User: The target is a Gins51 C-terminal domain-containing protein from unclassified Candidatus Bathyarchaeota, possibly just one domain of it: MTYEELLRAWKAEREAPGLSRLEEDFYRRAAELIGRLRARLRMPDTGARRTRRASVELENVEKMVKDIFERRLEKAVGALMSGEGLELDKLTPEEREIFSSLEAAFASSRRFLEGILRGEVRGPAEGGRPGPTGRAEGPKMMLIRILAEVPAIVGADMRTHGPFKPGDVAFIPTENALALVRKGLAAEVEVA

The starting minibinder is: SRRDREEFWRFMEQLQRAHAQAPDDPKLKKKLRRLLREYYRERGPSLSPYMIRFMESFAKILQ

This is the structural model for those sequences.
């Protein structure tokens, strides 16, 4: 990894409202760059000009890497809060591991809130473990396979769903799913 | 290929999102496991070792 490559990634992450795509080995290569710069600073016979340049570059690299990660975490948390889920294709392997544990917590948080809004006093408050079936009684949801292009719709859950492409898998309110199935735009996913 | 990777991650995003909405629904879990098996049967040769491990890890969560 070069300084210019890191700078481009940093700018892309700042300018995009959503996650930018990083190479899968991005953080490993960033750590290697930092390690090389730190090793240069530890050499006993390094010239003053060389040491100053390496020190400035190291400081800038550390700030950019920190800023990249923190911005991406903020974007991932924002997506989880809105119920959109994680964009796995844009995450690094390290981020997929870290952020997947967050998704479970946000799902629990939504179930707790939904219970409160239905008047459940002591539902999910018992340590965050999901309770019996039926405690999350929003609109019933249906798993479907999309067969044609479908524009975005506002579902019975008051959330936007789609747009969809052929081959997509969607989990949307049963009312909306059945409308698509009736039109031949989707098929219900059944248990074999 | 790049297209194959993009299709795989889109598929996994959609399954993970469905599971997160009803993580304790045993019928949904069965449907998602079926979708994983079908994808692996049809596209398995095009998957990287990492993608296969990711699918296997997700399949364990669905048990």
């Amino acid at each position: 990894m070069t300084y210019e490559e890191l700078l481009r990634a940093w700018k892309a992450e700042r300018e995009a409202p959503g996650l930018s795509r990083l190479e899968e080995d991005f953080y490993r290569r960033a750590a290697e760059l930092i390690g090389r710069l730190r090793a240069r600073l530890r050499m006993p016979d390094t010239g003053a000009r060389r040491t100053r340049r390496a020190s400035v570059e190291l400081e800038n690299v550390e700030k950019m890497v920190k800023d990249i990660f923190e911005r991406r975490l903020e974007k991932a948390v924002g997506a989880l809060m809105s119920g959109e889920g994680l964009e796995l294709d844009k995450l690094t392997p390290e981020e997929r591991e870290i952020f997947s544990s967050l998704e479970a917590a946000f799902a629990s948080s939504r179930r707790f809130l939904e219970g409160i809004l239905r008047g459940e006093v002591r539902g999910p408050a018992e340590g965050g473990r999901p309770g019996p079936t039926g405690r999350a009684e929003g609109p019933k949801m249906m798993l479907i396979r999309i067969l044609a292009e479908v524009p975005a719709i506002v579902g019975a859950d008051m959330r936007t769903h789609g747009p969809f492409k052929p081959g997509d898998v969607a989990f949307i309110p049963t009312e909306n799913a059945l409308a698509l199935v009736r039109k031949g735009l989707a098929a219900e996913v059944e248990v074999a | 290929s790049r297209r194959d990777r993009e299709e795989f991650w889109r598929f996994m995003e959609q399954l993970q999102r469905a599971h997160a909405q009803a993580p304790d629904d045993p019928k949904l879990k069965k449907k998602l496991r079926r979708l994983l098996r079908e994808y692996y049967r049809e596209r398995g040769p095009s998957l990287s070792p990492y993608m296969i491990r990711f699918m296997e890890s997700f399949a364990k969560i669905l048990q």

Where does it sit?

Advisor: The binder has three helices. Helices 1 and 2 cover target strands carrying Leu143, Val169 and Phe171, and helix 2 also runs along the target's tail, Glu188 to Ala192. Helices 1 and 3 meet a helical region around target Leu88, Pro93 and Arg96. All structures here are computed, and each change in binding reflects how a prediction model rates the variant's interface, with nothing measured.

User: Take the starting design as the parent, the best so far. What do the binder mutations Phe11Glu and Leu28Ala do?

Advisor: Predicted affinity decreases sharply, and the variant cannot be placed reliably. In the parent, Phe11 on helix 1 rests against target Val169, and Leu28 on helix 2 against target Leu143 and Phe171. Adding charge and removing bulk could each spoil this hydrophobic patch.

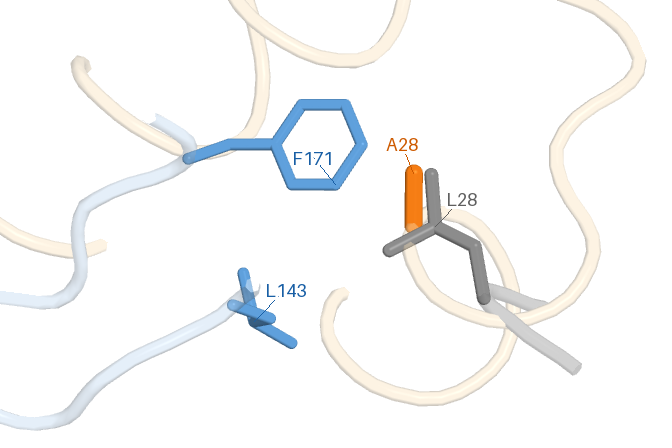
Leu28Ala on the parent's pose near target Leu143 and Phe171, with the old side chain gray, the new one orange and target residues blue. These views use one predicted model apiece and draw its polar contacts as dashes; the text counts only contacts that most of the models share.

User: What about Gln14Met with Lys31Glu?

Advisor: This is a far poorer predicted binder, with no dependable pose. Gln14 hydrogen-bonds to target Asp168 and the Val169 backbone, which methionine's side chain cannot reproduce. Lys31 lies along the target's tail, bonding to the Val189 backbone and forming a salt bridge with Glu188, which glutamate would probably repel. Either loss could be responsible.

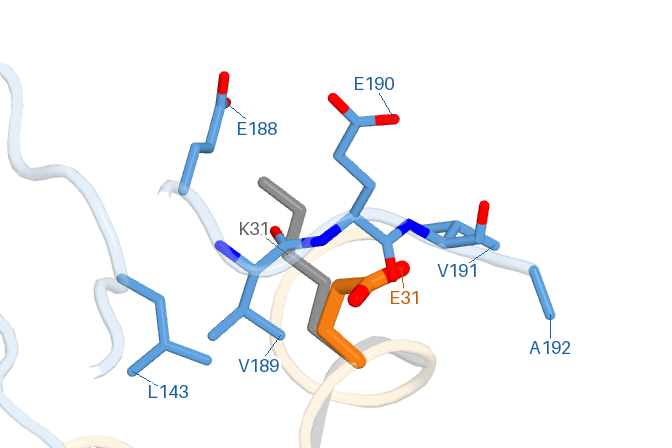
Lys31Glu on the parent's pose, near target Leu143 and Glu188 through Ala192.

User: And Arg5Ile alone?

Advisor: Computed binding goes down. Arg5 on helix 1 only grazes target Asp89, and isoleucine makes no lasting contact. The binder shifts: its Tyr50 reaches target Phe106, while its Trp9 leaves target Leu88 and Asp89. So light an original contact does not readily explain the move.

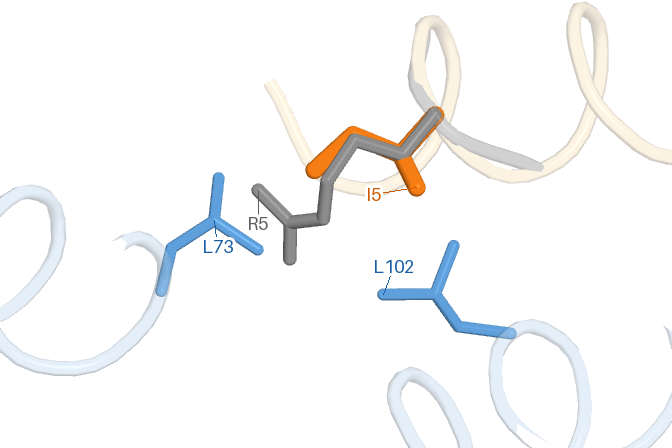
Arg5Ile with the parent laid onto the variant's pose, near target Leu73 and Leu102.

User: How does Asp24Val with Leu35Met fare?

Advisor: It is predicted to impair binding severely, leaving the pose uncertain. Asp24, in a binder loop, has no steady contact, whereas Leu35 on helix 2 nestles against target Val169 and Val189. The longer methionine may fit poorly there, or valine may disturb the loop.

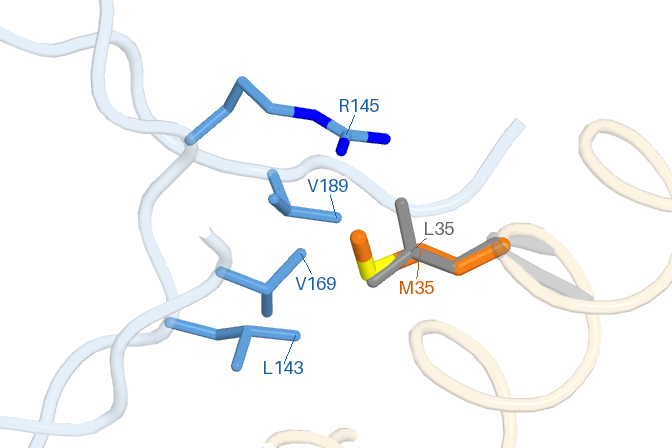
Leu35Met on the parent's pose, near target Leu143, Arg145, Val169 and Val189.

User: What happens with Arg17Asn and Tyr50Met?

Advisor: The pair is expected to hurt. Arg17 on helix 1 gives up its hydrogen bond to the target's Glu84 backbone, and Tyr50 on helix 3 its packing against target Pro93 and Arg96. Neither replacement holds a contact, perhaps lacking the reach or the flat ring. The pose shifts, again taking binder Trp9 off target Leu88 and Asp89.

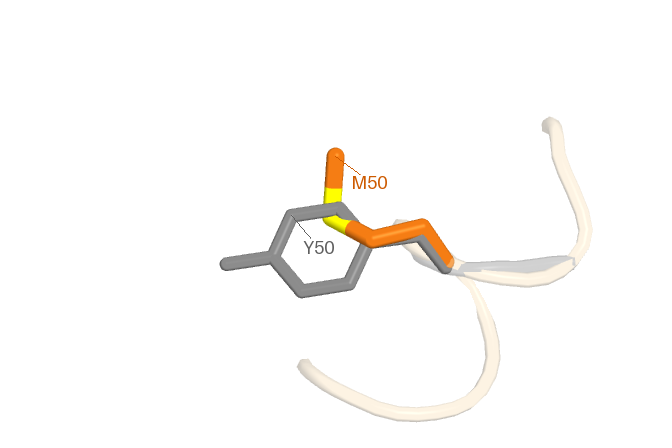
Tyr50Met with the parent laid onto the variant's pose, with no target residue close enough to draw.

User: And Ala18Val with Leu35Ile?

Advisor: Computed binding goes down steeply, and no trustworthy pose emerges. In the parent, Ala18 on helix 1 touches target Phe171, and Leu35 meets target Val169 and Val189. Both replacements branch near the backbone, which could crowd snug sites and suits helices less well. Their effects cannot be separated.

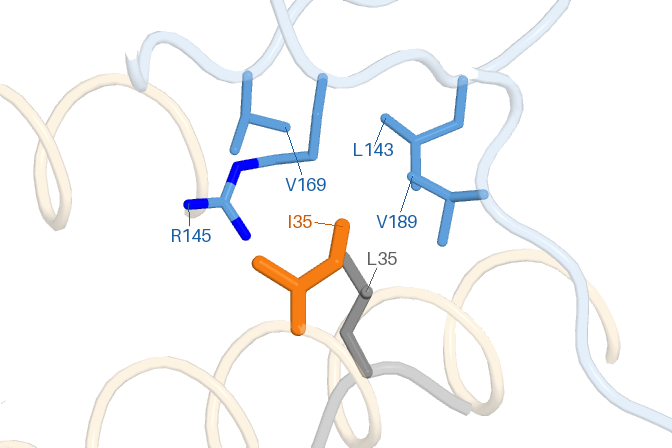
Leu35Ile near target Leu143, Arg145, Val169 and Val189.

User: What does Lys27Asn do?

Advisor: Predicted affinity is essentially unchanged. Either side chain at this helix 2 position merely brushes target Val191, so the charge seems to matter little. The starting design remains the parent.

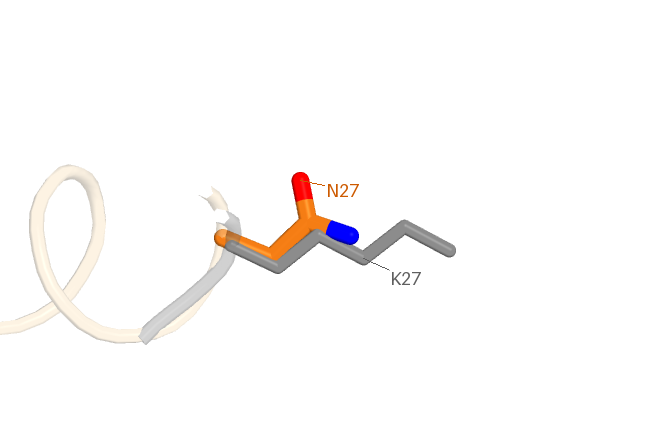
Lys27Asn, with no target residue close enough to draw.

User: What about Ser57Arg?

Advisor: It is predicted to improve binding. Ser57 on helix 3 has no steady contact, while arginine just reaches target Glu97. The touch is light, but opposite charges plausibly attract there. Although binder Arg34 loses its packing on target Ala192, this variant becomes the parent.

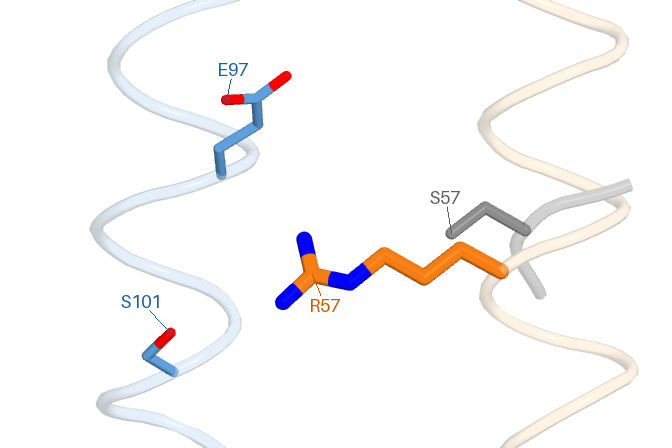
Ser57Arg near target Glu97 and Ser101.

User: How about Arg10Met with Met12Leu?

Advisor: This is a poorer predicted binder. Arg10 on helix 1 forms a salt bridge with target Asp168, despite lying near the positive Lys165, and methionine keeps no contact. Position 12 skims target Leu88 either way, and binder Pro23 leaves target Arg111. The lost salt bridge is the likeliest cause, though it is not isolated.

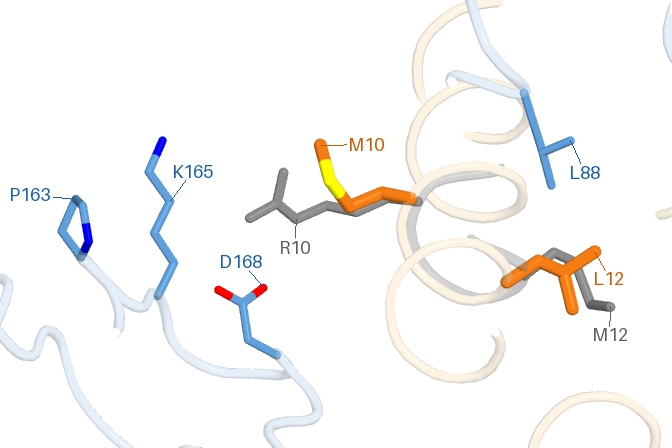
Arg10Met and Met12Leu near target Leu88, Pro163, Lys165 and Asp168.

User: And Ala18Lys with Phe54His?

Advisor: Predicted affinity decreases greatly, with no reliable placement. Lysine puts a long, charged chain where Ala18 meets target Phe171. On helix 3, histidine replaces a ring lying against target Leu88 and Arg96 with a smaller, more polar one. Either could be unwelcome.

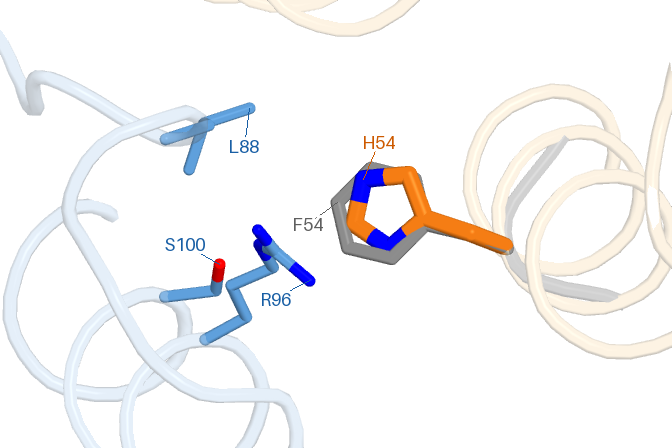
Phe54His on the parent's pose, near target Leu88, Arg96 and Ser100.

User: What do Phe54Tyr and Lys60Arg do?

Advisor: Together they are expected to help. Tyr54 stays against target Arg96 but leaves Leu88, while position 60, also on helix 3, has no steady contact before or after. Binder Tyr50 gains a hydrogen bond to target Arg96, and binder Arg34 regains target Ala192. A better arrangement of rings around Arg96 may explain it, though Arg60 could contribute. Both mutations join the parent.

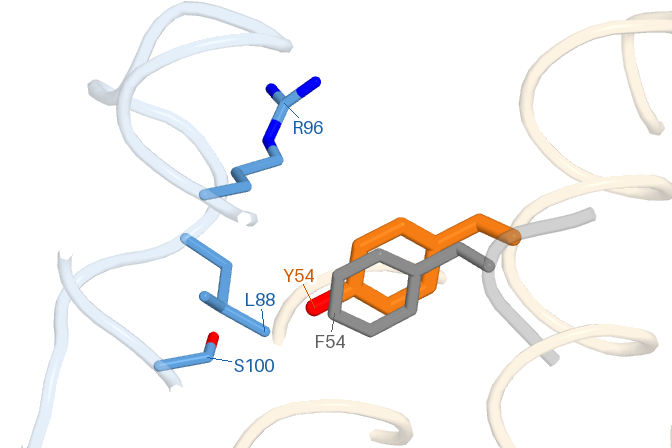
Phe54Tyr near target Leu88, Arg96 and Ser100.

User: What about Leu32Phe?

Advisor: Computed binding stays about level. Both side chains pack from helix 2 against target Leu143, suggesting room for either hydrophobic shape. Binder Lys31 loses its packing on target Glu190, and the parent keeps Leu32.

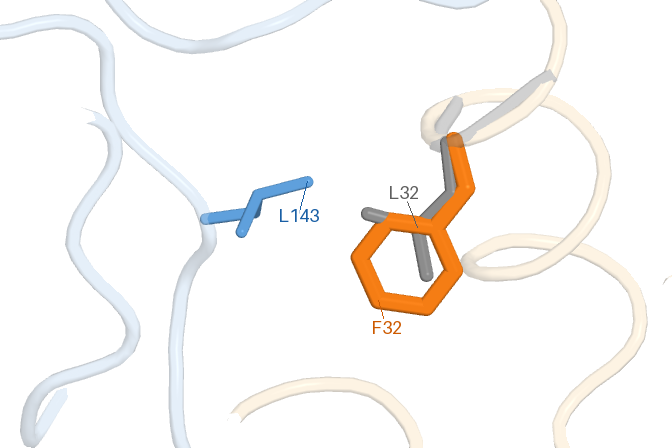
Leu32Phe beside target Leu143.

User: And Tyr50Trp?

Advisor: It is predicted to impair binding. Tyrosine lies against target Pro93 and Arg96 and hydrogen-bonds to the latter, whereas tryptophan only grazes Pro93. Binder Tyr54 picks up target Leu88, but binder Glu13 and Arg34 lose packing on target Leu86 and Ala192, respectively. Tyrosine's size and hydroxyl apparently suit this spot better.

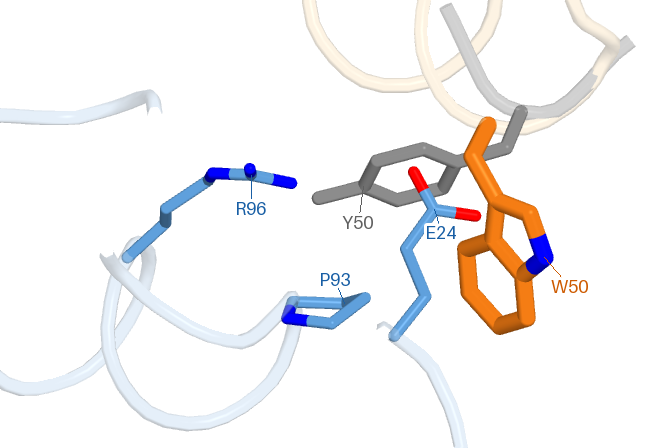
Tyr50Trp near target Glu24, Pro93 and Arg96.

User: How does Arg17Gln with Pro23Asp fare?

Advisor: It is a much poorer predicted binder. Arg17's bond to the target's Glu84 backbone disappears, as does the packing of loop residue Pro23 on target Arg111, and neither replacement finds a partner. The pose shifts, and binder Trp9 leaves target Leu88. Removing proline may also loosen the loop.

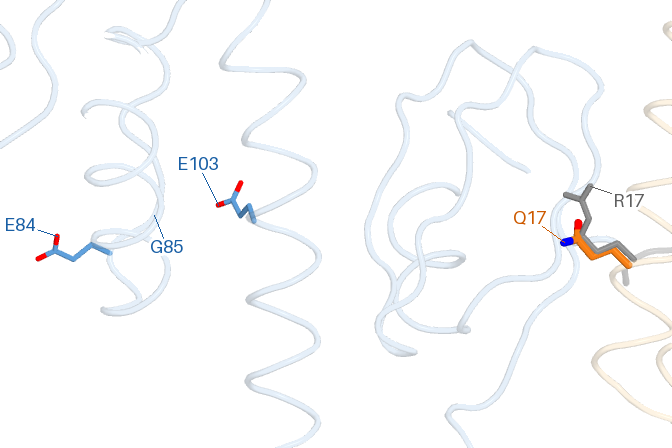
Arg17Gln near target Glu84, Gly85 and Glu103.

User: What happens with Glu13Ser and Ala18Ser?

Advisor: Predicted affinity increases. Glu13 on helix 1 lies across target Leu86, Glu87 and Leu88, bonding to the Leu88 backbone. Serine bonds to the Leu86 backbone instead and still touches Leu88, possibly gaining from the removal of negative charge near an acidic stretch. Ser18 keeps alanine's contact with target Phe171, while binder Arg17 loses its bond to target Glu84. Neither serine can be credited alone, and both enter the parent.

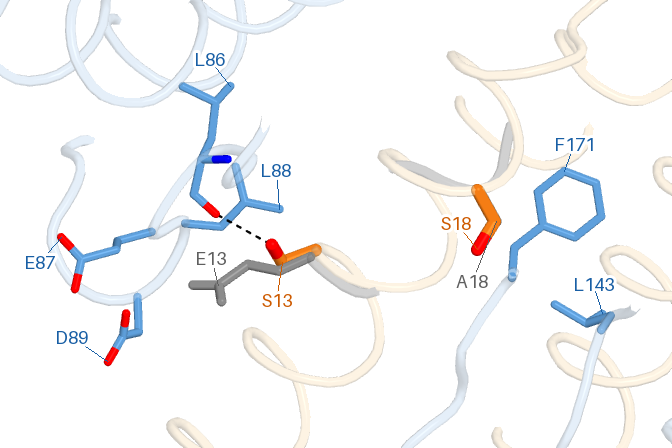
Glu13Ser and Ala18Ser near target Leu86 through Asp89, Leu143 and Phe171.

User: And Glu6Leu with Tyr54Phe?

Advisor: Computed binding goes down a long way. Leucine on helix 1 gives up Glu6's salt bridge with target Arg21. Phe54 moves from target Arg96 to Leu88, and binder Tyr50 loses its hydrogen bond to Arg96, mirroring the earlier gain. Other contacts rearrange, including a new bond from binder Gln21 to the target's Phe171 backbone, without compensating. Both mutations may play a part.

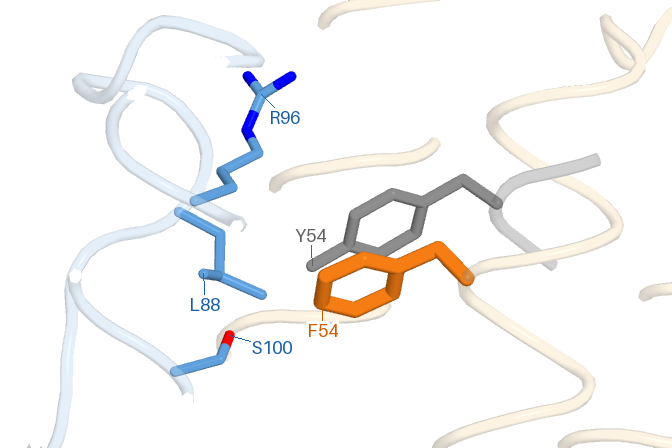
Tyr54Phe near target Leu88, Arg96 and Ser100.

User: What does Arg34Leu do?

Advisor: Predicted affinity holds roughly steady. Arg34 on helix 2 bonds to the target's Glu190 backbone and touches Ala192, while leucine settles against target Val191. Hydrophobic packing may offset the lost bond. The parent keeps Arg34.

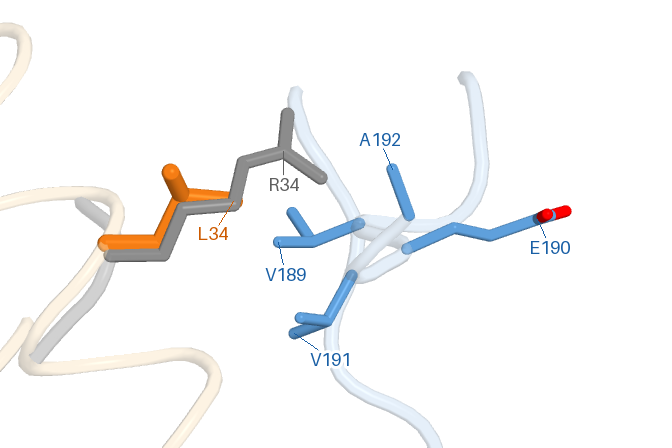
Arg34Leu beside target Val189 through Ala192.

User: What about Ser18Met?

Advisor: It is expected to hurt considerably. Serine touches only target Phe171, whereas methionine also reaches Leu143, Val169 and Ala170. Yet binder Phe11 and Leu15 come off target Val169, and binder Gln21 off Phe171. The larger side chain seems to prop the surfaces apart, consistent with the variants carrying valine or lysine here.

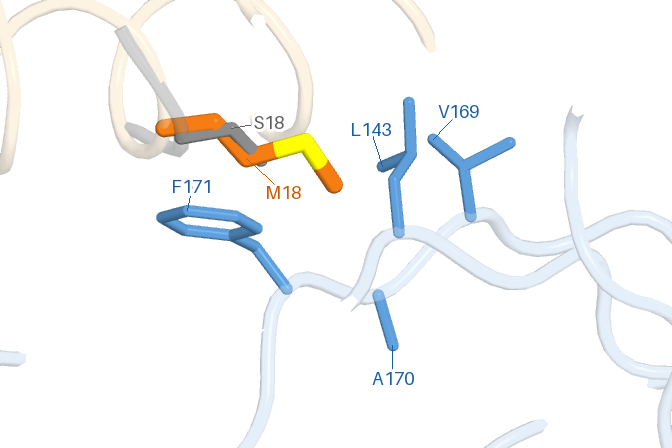
Ser18Met near target Leu143, Val169, Ala170 and Phe171.

User: Which design comes out best overall?

Advisor: The last parent, which carries Glu13Ser, Ala18Ser, Phe54Tyr, Ser57Arg and Lys60Arg, is a far better predicted binder than the start. In its modelled complex, Arg57 forms a salt bridge with target Glu97.

Its sequence is: SRRDREEFWRFMSQLQRSHAQAPDDPKLKKKLRRLLREYYRERGPSLSPYMIRYMERFARILQ

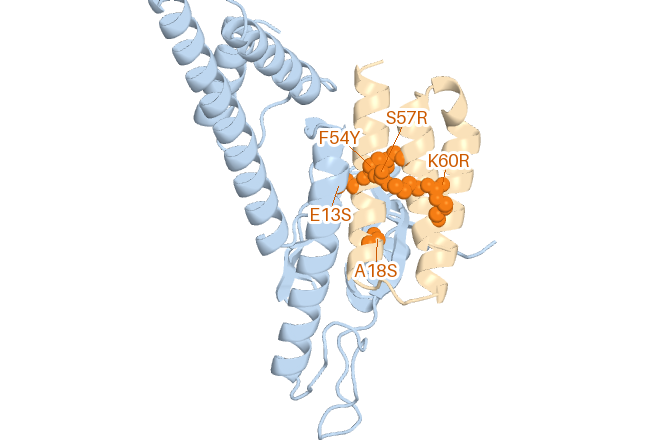
The final complex, with the target pale blue, the binder pale orange and side chains that differ from the start as orange spheres.

User: So what does this target want from a binder?

Advisor: The predictions favor hydrophobic side chains at binder positions 11, 15, 28, 32 and 35, covering target Leu143, Val169, Phe171 and Val189, with a small alanine or serine at 18. Near target Leu88, the best design uses Trp9 and Ser13. Tyrosines at 50 and 54 suit target Arg96, and arginine at 57 complements target Glu97.

They also favor keeping the binder's polar partners: Glu6 for target Arg21, Arg10 and Gln14 for target Asp168, Lys31 for target Glu188, and Arg17 for the target backbone around Gly83. Much of this rests on paired mutations, so individual contributions are uncertain. Binder positions 27, 32 and 34 each tolerate the substitution tried.

The changes to avoid are bulk at 18, tryptophan at 50 and isoleucine at 5, each of which lowers predicted affinity alone. More tentatively, the predictions argue against replacing Leu35 or Pro23, putting charge into the hydrophobic patch, or placing an acidic side chain opposite target Glu188.